Client: The target is single-stranded DNA-binding protein from Hydrogenophaga sp., with this sequence: MNNVIVIQRHAHLAGAVKLEFVKGREGQLARAVLTAISNQYRGRGEEREERSIAIRWTLWGTQAEHAAEYLGKGSHVNLLGRVHNTQYQDSEGREVHGLEFTAEDIDYLDSKAKREARRARHSAHSAHNQARSKRQPAHA

The starting minibinder is: DDDFSLDDVAERLREEFDNVEVTYDDGGDDPSLVIRLNDDDDDDDDDPDLMVRMRAPGEDEESMLNMARMLIEFFLRNR

This is the structural model for those sequences.
Amino acid sequence: MNNVIVIQRHAHLAGAVKLEFVKGREGQLARAVLTAISNQYRGRGEEREERSIAIRWTLWGTQAEHAAEYLGKGSHVNLLGRVHNTQYQDSEGREVHGLEFTAEDIDYLDSKAKREARRARHSAHSAHNQARSKRQPAHA
Amino acid sequence: DDDFSLDDVAERLREEFDNVEVTYDDGGDDPSLVIRLNDDDDDDDDDPDLMVRMRAPGEDEESMLNMARMLIEFFLRNR
Repeated sequence: MNNVIVIQRHAHLAGAVKLEFVKGREGQLARAVLTAISNQYRGRGEEREERSIAIRWTLWGTQAEHAAEYLGKGSHVNLLGRVHNTQYQDSEGREVHGLEFTAEDIDYLDSKAKREARRARHSAHSAHNQARSKRQPAHA
Repeated sequence: DDDFSLDDVAERLREEFDNVEVTYDDGGDDPSLVIRLNDDDDDDDDDPDLMVRMRAPGEDEESMLNMARMLIEFFLRNR
């Protein structure tokens, strides 16, 4: 229903990429969440104001695994994705209206050396033999 | 109104929000509204920090306005 595309450019990650694996059709489906901050400046010179725009992006599958391996706090990226309006009841029965941003494309703007240094620090289980999960939403 | 146009939506959004550039593309297959939130008063290049593209087919005017308002307010007040 809502075909809304959002492009956030020149953003930096606010923290580490949070990677988890959830049940999918063929075992595991990678899901990652990251928060990207882009700065906006208004005015000129010494009176310039800085405003921050923070978007929490969800990533799926191979993209999620790659982001967790190569990105971290302060990583420089461009993001393109879709936004969906979400409505569901919270634990108090109130309707919650929110926006969910799902990334479809990420440009990694850091140098190759910087990305590989991050990968060396994330030397955990980086098996990305992720099944191609289609049409199956993660359980929440 | 009986019929809405993306020009009318863009005009209303421009009146409601400062520092928002709203344009529309109605020459292709899918008419769409483009909203840019950036700070580029004086640059040589287009470098939008945040851009939103909304497609119009199947949507009514009020739905587009409400979604656009939500997004713009979310981005301008996000701190």

Consultant: All structures and outcomes here are computed, not measured, with binding changes reflecting how a model rates each variant's predicted interface.

Client: The first trial makes Leu71→Phe and Phe74→Met in the binder's second helix. Leu71 rests on target Val83, and Phe74 on target Leu99 and Phe101. What happens?

Consultant: Predicted affinity decreases sharply, and no reliable pose emerges. A ring at 71 may crowd this hydrophobic patch, though either substitution could be responsible.

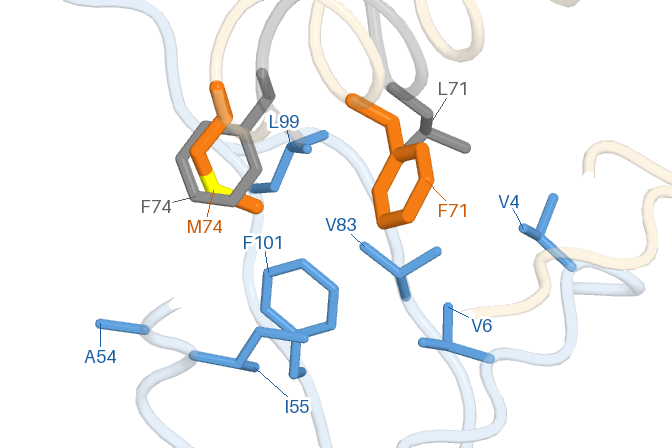
Leu71→Phe and Phe74→Met near target Val83, Leu99 and Phe101, with old side chains gray, new ones orange and target residues blue. In every panel, a dashed line is a polar contact in that particular model; a bond that most other predictions lack is treated as absent in the text.

Client: What about Arg55→Leu, in the third strand? The arginine's backbone pairs with target Asn3.

Consultant: It scores level with the starting design and is dropped. Leucine keeps the pairing, which needs no particular side chain, and packs against Asn3, while binder Asp39 loses target Gln40.

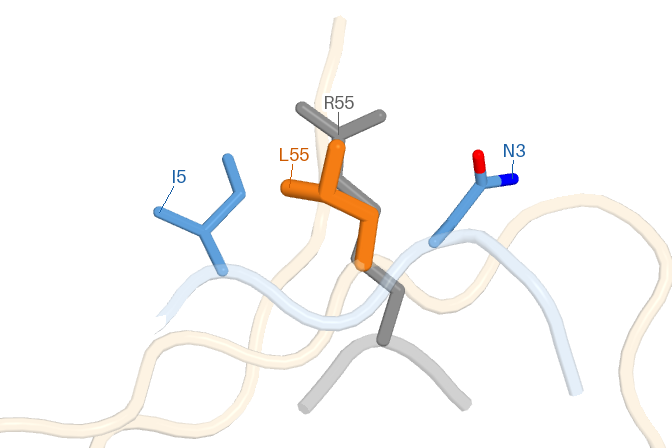
Arg55→Leu beside target Asn3 and Ile5.

Client: And Leu50→Tyr, where that strand packs against target Gln8 and Ile53?

Consultant: This scores far below the start, with no dependable binding mode. The site probably fits leucine but cannot accommodate a larger, polar-tipped ring.

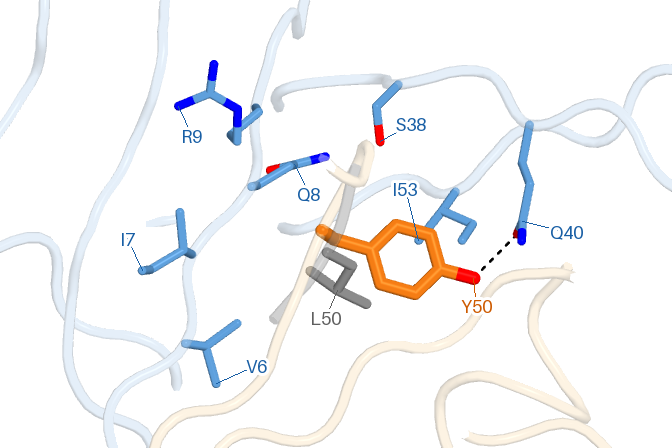
Leu50→Tyr near target Gln8 and Ile53.

Client: Next come Met51→Glu and Arg53→Gln. Their backbones pair with target Ile7 and Ile5 respectively, and Met51 also packs on Ile7.

Consultant: Predicted affinity increases, making this the current lead. Those contacts persist, Glu51 adds a salt bridge to target Arg9, and binder Pro48 hydrogen-bonds to that arginine, although binder Asp42 loses its bridge to target Arg44. Better charge matching plausibly helps, but neither substitution is tested alone.

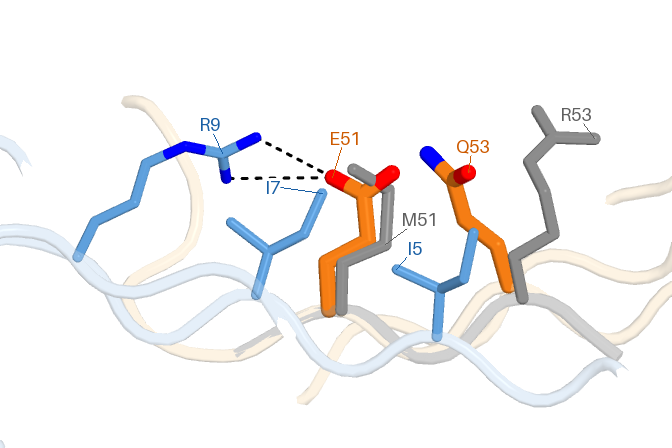
Met51→Glu and Arg53→Gln opposite target Ile5, Ile7 and Arg9.

Client: How do Leu50→Arg and Arg79→Asp fare? Leu50 touches target Gln8 and Ile53; the binder's terminal Arg79 sits near the like charge of target Arg51.

Consultant: They score well below the current lead, and the pose becomes uncertain. I suspect the long, charged arginine at 50, since tyrosine also disrupts that site.

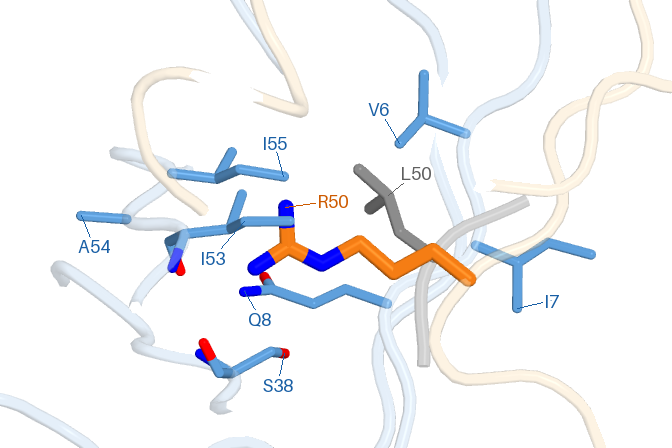
Leu50→Arg, overlaid on the earlier pose, near target Gln8 and Ile53.

Client: Take Gln53→His with Met54→Thr. Gln53 pairs with the backbone of target Ile5, and Met54 lies against target Val4.

Consultant: Predicted affinity decreases steeply, leaving no trustworthy pose. Threonine may be too short to replace methionine's packing, but the histidine could also contribute.

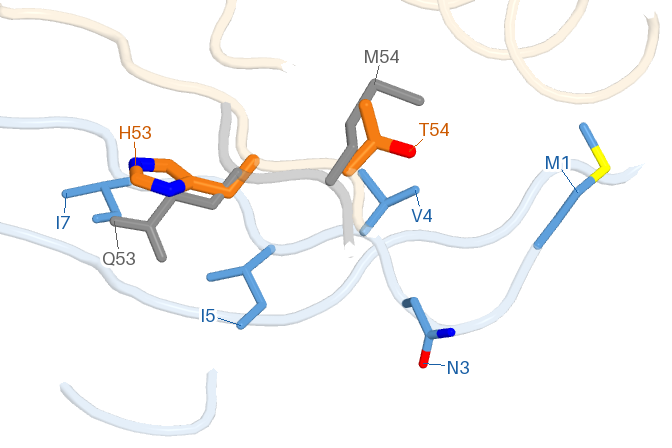
Gln53→His and Met54→Thr near target Val4 and Ile5.

Client: Now Leu50→Trp, Gln53→Asn and Met64→Asp. The first two sites meet target Gln8 and Ile53, and target Ile5, respectively; Met64, in the second helix, has no stable contact.

Consultant: The variant scores far below the current lead and cannot be placed reliably. Another oversized residue at 50 is a likely cause, though the three effects are inseparable.

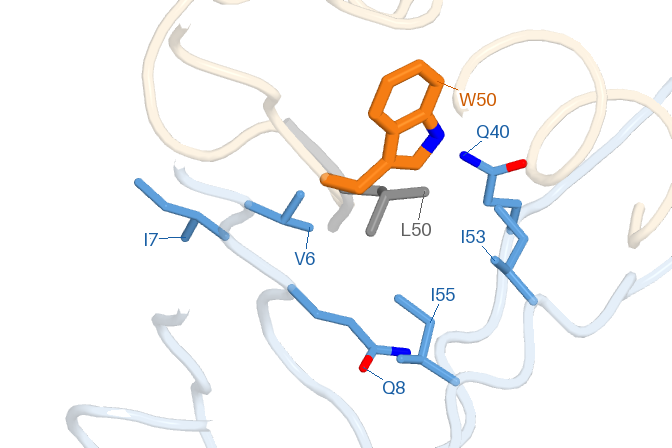
Leu50→Trp near target Gln8, Ile53 and Ile55.

Client: What does Met70→Gln do? This helix methionine packs against target Asn85 and Leu99.

Consultant: Predicted affinity holds steady, so the current lead stays. Glutamine hydrogen-bonds to Asn85, and binder Met67 now packs there too, perhaps offsetting the lost Leu99 contact.

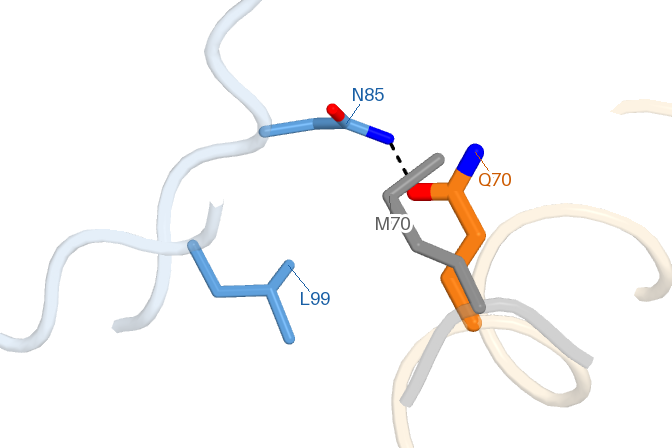
Met70→Gln beside target Asn85 and Leu99.

Client: And Met70→His, against the same two residues?

Consultant: It ties with the current lead and is set aside. Histidine hydrogen-bonds to target Asn85 while still touching Leu99. This mixed surface seems to accept polar and nonpolar partners alike.

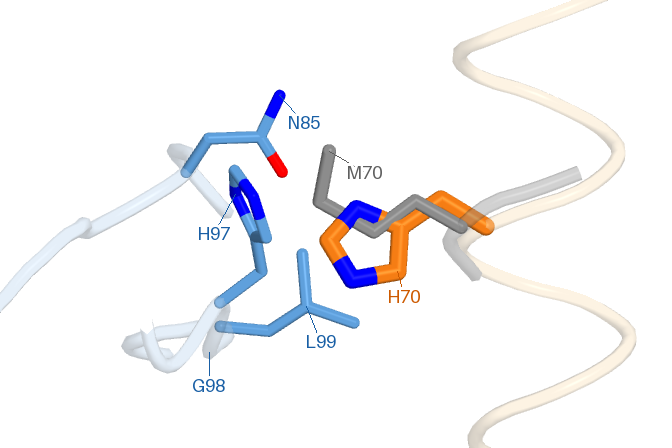
Met70→His beside target Asn85 and Leu99.

Client: Consider Gln53→Tyr, Phe74→Leu and Arg79→Asp. The old residues pair with target Ile5, pack on target Leu99 and Phe101, and approach target Arg51, respectively.

Consultant: Predicted affinity barely moves, and none is kept. Tyr53 retains the pairing and takes over packing on target Ile7 from binder Glu51. Leu74 reaches only Phe101, binder Met67 picks up Leu99, and Asp79 makes no lasting contact. Binder contacts with target Gln40 also disappear, so gains and losses may cancel.

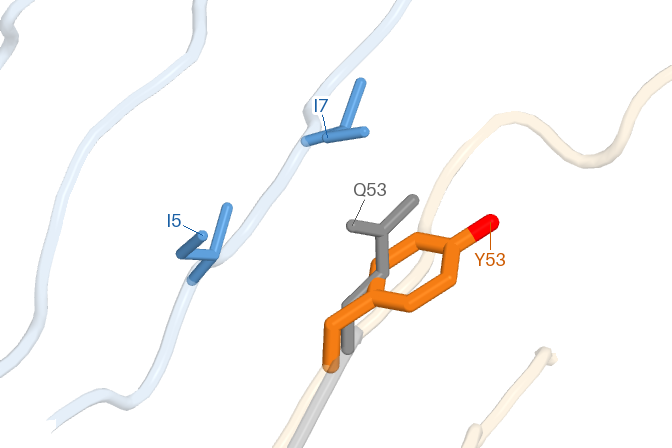
Gln53→Tyr beside target Ile5 and Ile7.

Client: What of Asp40→Asn and Asp49→Ser? Loop residue Asp40 contacts target Tyr41, Arg42 and Gly43, while Asp49's backbone pairs with target Arg9.

Consultant: The two designs score about alike, so the current lead stands. Ser49 keeps the pairing, but Asn40 only grazes the target and binder Asp39 lets go. These loop contacts appear dispensable here.

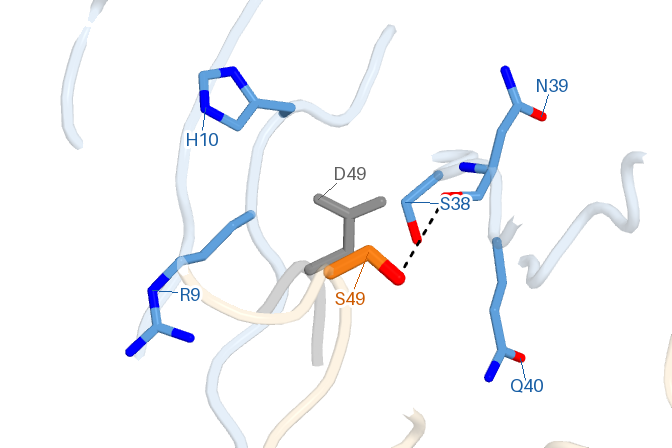
Asp49→Ser near target Arg9, Ser38 and Asn39.

Client: Then Leu37→Trp, Asp49→Ala and Arg79→Gln? Leu37, in the second strand, has a backbone hydrogen bond to target Gln40; Asp49 pairs with target Arg9; Arg79 neighbors target Arg51.

Consultant: This scores above the current lead and replaces it. Trp37 only brushes Gln40, Ala49 keeps the pairing, and some loop contacts vanish. Gln79 hydrogen-bonds to Arg51 and packs against it and target Ser52. Trading repulsion for contact may help, though credit belongs to the trio.

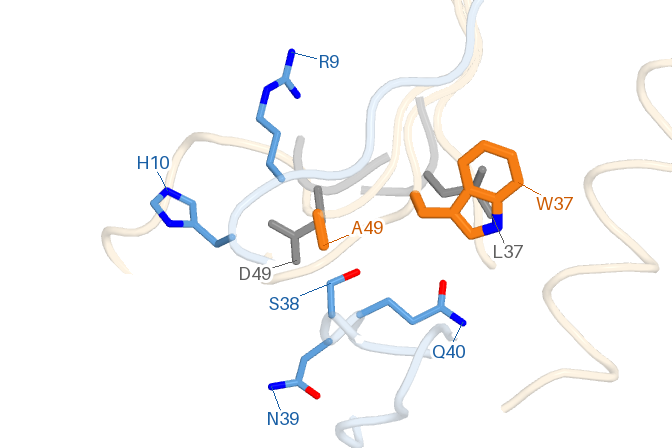
Asp49→Ala and Leu37→Trp near target Arg9 and Gln40.

Client: How about Asp42→Tyr and Gln79→Asp? Loop residue Asp42 now has no consistent partner, while Gln79 touches target Arg51 and Ser52.

Consultant: Predicted affinity is essentially unchanged, and neither is adopted. Neither new residue holds on to the target, though binder Asp39 regains target Gln40. That suggests Gln79's contacts are not essential.

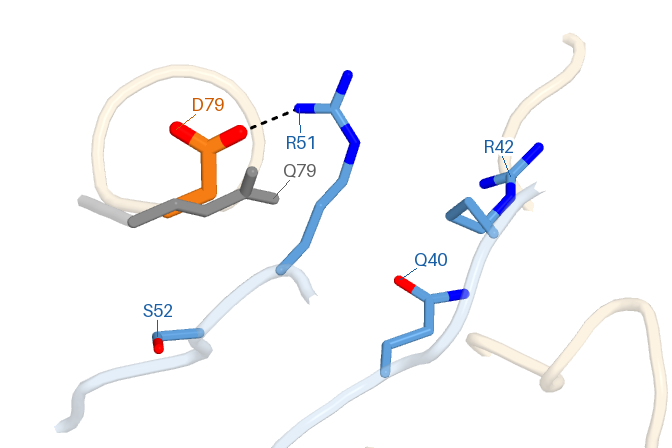
Gln79→Asp near target Arg51 and Ser52.

Client: Next are Asn19→Gln, Phe75→Leu and Asn78→Ser. Loop residue Asn19 skims target Gln40. In the helix, Phe75 packs on target Ile53, Ile55 and Phe101, and Asn78 skims target Ser52 and Ala54.

Consultant: They score on a par with the current lead, which remains. Leu75 keeps only Ile55, but Gln19 hydrogen-bonds to Gln40 and Ser78 to Ala54's backbone. Added polar contacts may compensate for thinner packing.

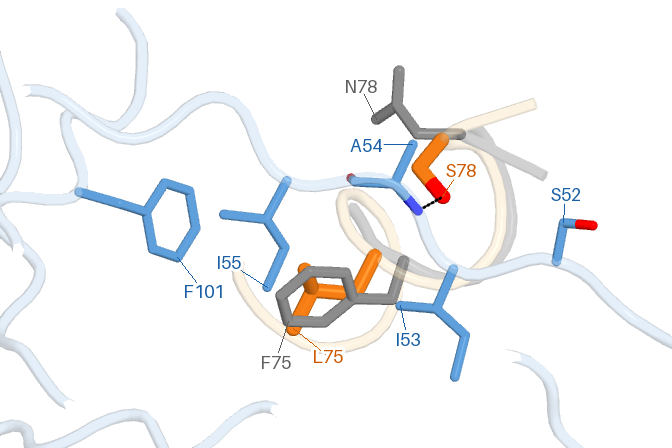
Phe75→Leu and Asn78→Ser near target Ala54, Ile55 and Phe101.

Client: And Asp45→Pro, at a loop position with no regular target contact?

Consultant: Predicted affinity increases, and this becomes the current lead. Proline makes no steady contact either, but binder Asp18 gains a salt bridge to target Arg42, and binder Asn19 and Asn38 form backbone hydrogen bonds to target Gln40. Proline restricts backbone motion, so it may act indirectly by shaping the loop.

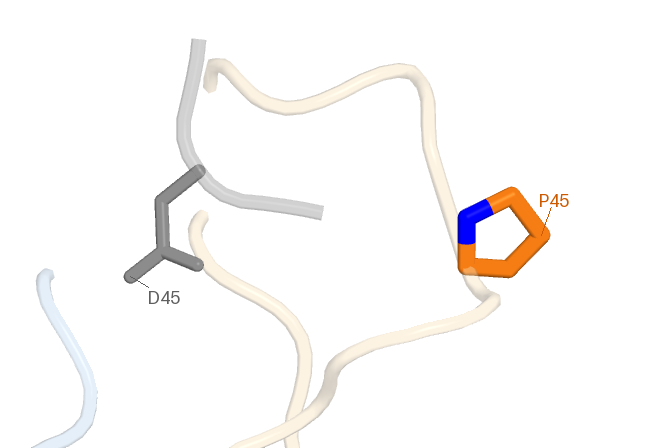
Asp45→Pro, with the old binder overlaid on the new pose and no target residue near enough to draw.

Client: What follows from Asp41→Phe, Glu51→Phe and Phe74→Trp? Asp41 touches target Arg44 and bridges to Arg48; Glu51 contacts target Ile7 and bridges to Arg9; Phe74 packs on target Leu99 and Phe101.

Consultant: Predicted affinity decreases greatly, so the current lead stays. Phe51 and Trp74 keep the hydrophobic contacts, but Phe41 makes none that lasts. Both salt bridges go, as does binder Asp18's to target Arg42. Removing acids from an arginine-rich surface is a plausible cause.

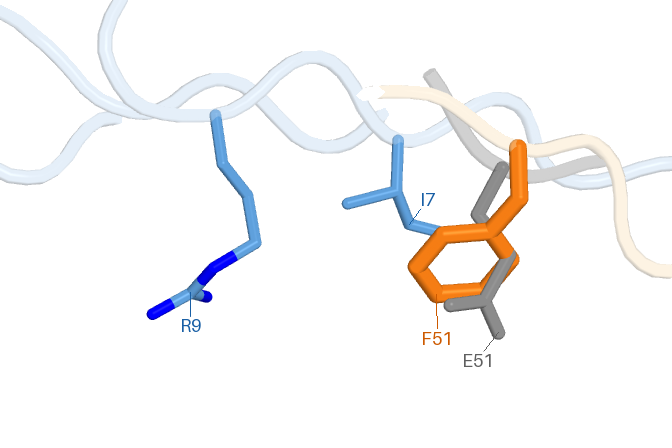
Glu51→Phe beside target Ile7 and Arg9.

Client: Take Glu59→Asn and Leu71→Ile. Loop residue Glu59 hardly reaches target Met1 and Asn2, and Leu71 rests on target Val83.

Consultant: The pair scores above the current lead and takes its place. Ile71 only lightly touches the target, and binder Arg55 loses its pairing with target Asn3. However, binder Asn59, Met54 and Met64 now pack on target Met1, and binder Met67 on target Asn85. That repacking may explain the gain, whichever substitution drives it.

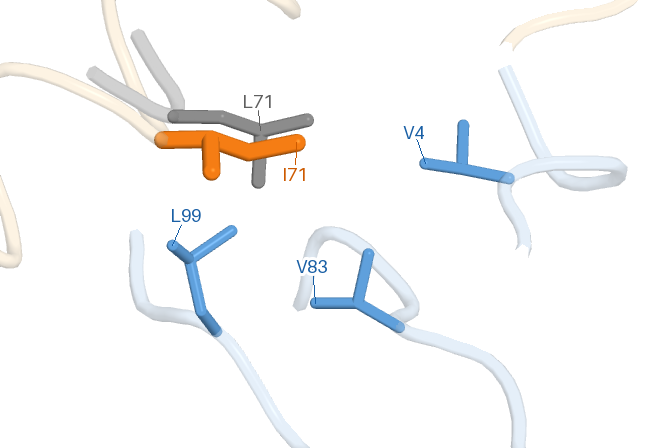
Leu71→Ile near target Val4, Val83 and Leu99.

Client: And Phe74→His, where the ring meets target Leu99 and Phe101?

Consultant: Predicted affinity stays about the same, and phenylalanine is retained. Histidine keeps only Leu99, suggesting that partial coverage suffices here.

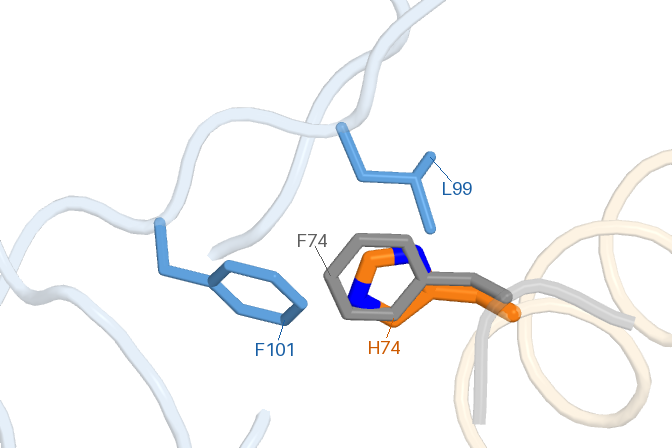
Phe74→His beside target Leu99 and Phe101.

Client: Which design comes out best overall?

Consultant: The one carrying Leu37→Trp, Asp45→Pro, Asp49→Ala, Met51→Glu, Arg53→Gln, Glu59→Asn, Leu71→Ile and Arg79→Gln. It scores far above the start, with a confidently predicted interface: DDDFSLDDVAERLREEFDNVEVTYDDGGDDPSLVIRWNDDDDDDPDDPALEVQMRAPGNDEESMLNMARMIIEFFLRNQ

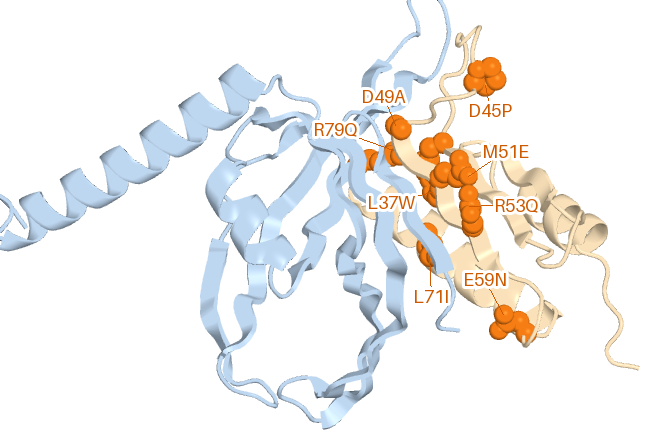
The final complex, with the target pale blue, the binder pale orange and side chains that differ from the start as orange spheres.

Client: So what does this target want from a binder?

Consultant: The predictions favor a strand whose positions 49, 51 and 53 pair with the backbones of target Arg9, Ile7 and Ile5. Side chains can vary at 49 and 53, while glutamate at 51 complements Arg9. Leucine at 50, against target Gln8 and Ile53, is the clearest preference, and methionine at 54, against target Met1 and Val4, looks worth keeping.

They also favor a helix covering target Ile55, Leu99 and Phe101 with hydrophobic residues at 74 and 75, although smaller side chains are tolerated and 70 can be polar. Leucine or isoleucine suits 71. In the loops, the best design places acids at 40 and 41 by target Arg42 and Arg48, proline at 45, and neutral glutamine at 79 by target Arg51.

Avoid large or charged residues at 50. With less certainty, since these were tried only in combination, avoid a ring at 71, a short polar residue at 54, and replacing the acids at 41 and 51 with aromatics.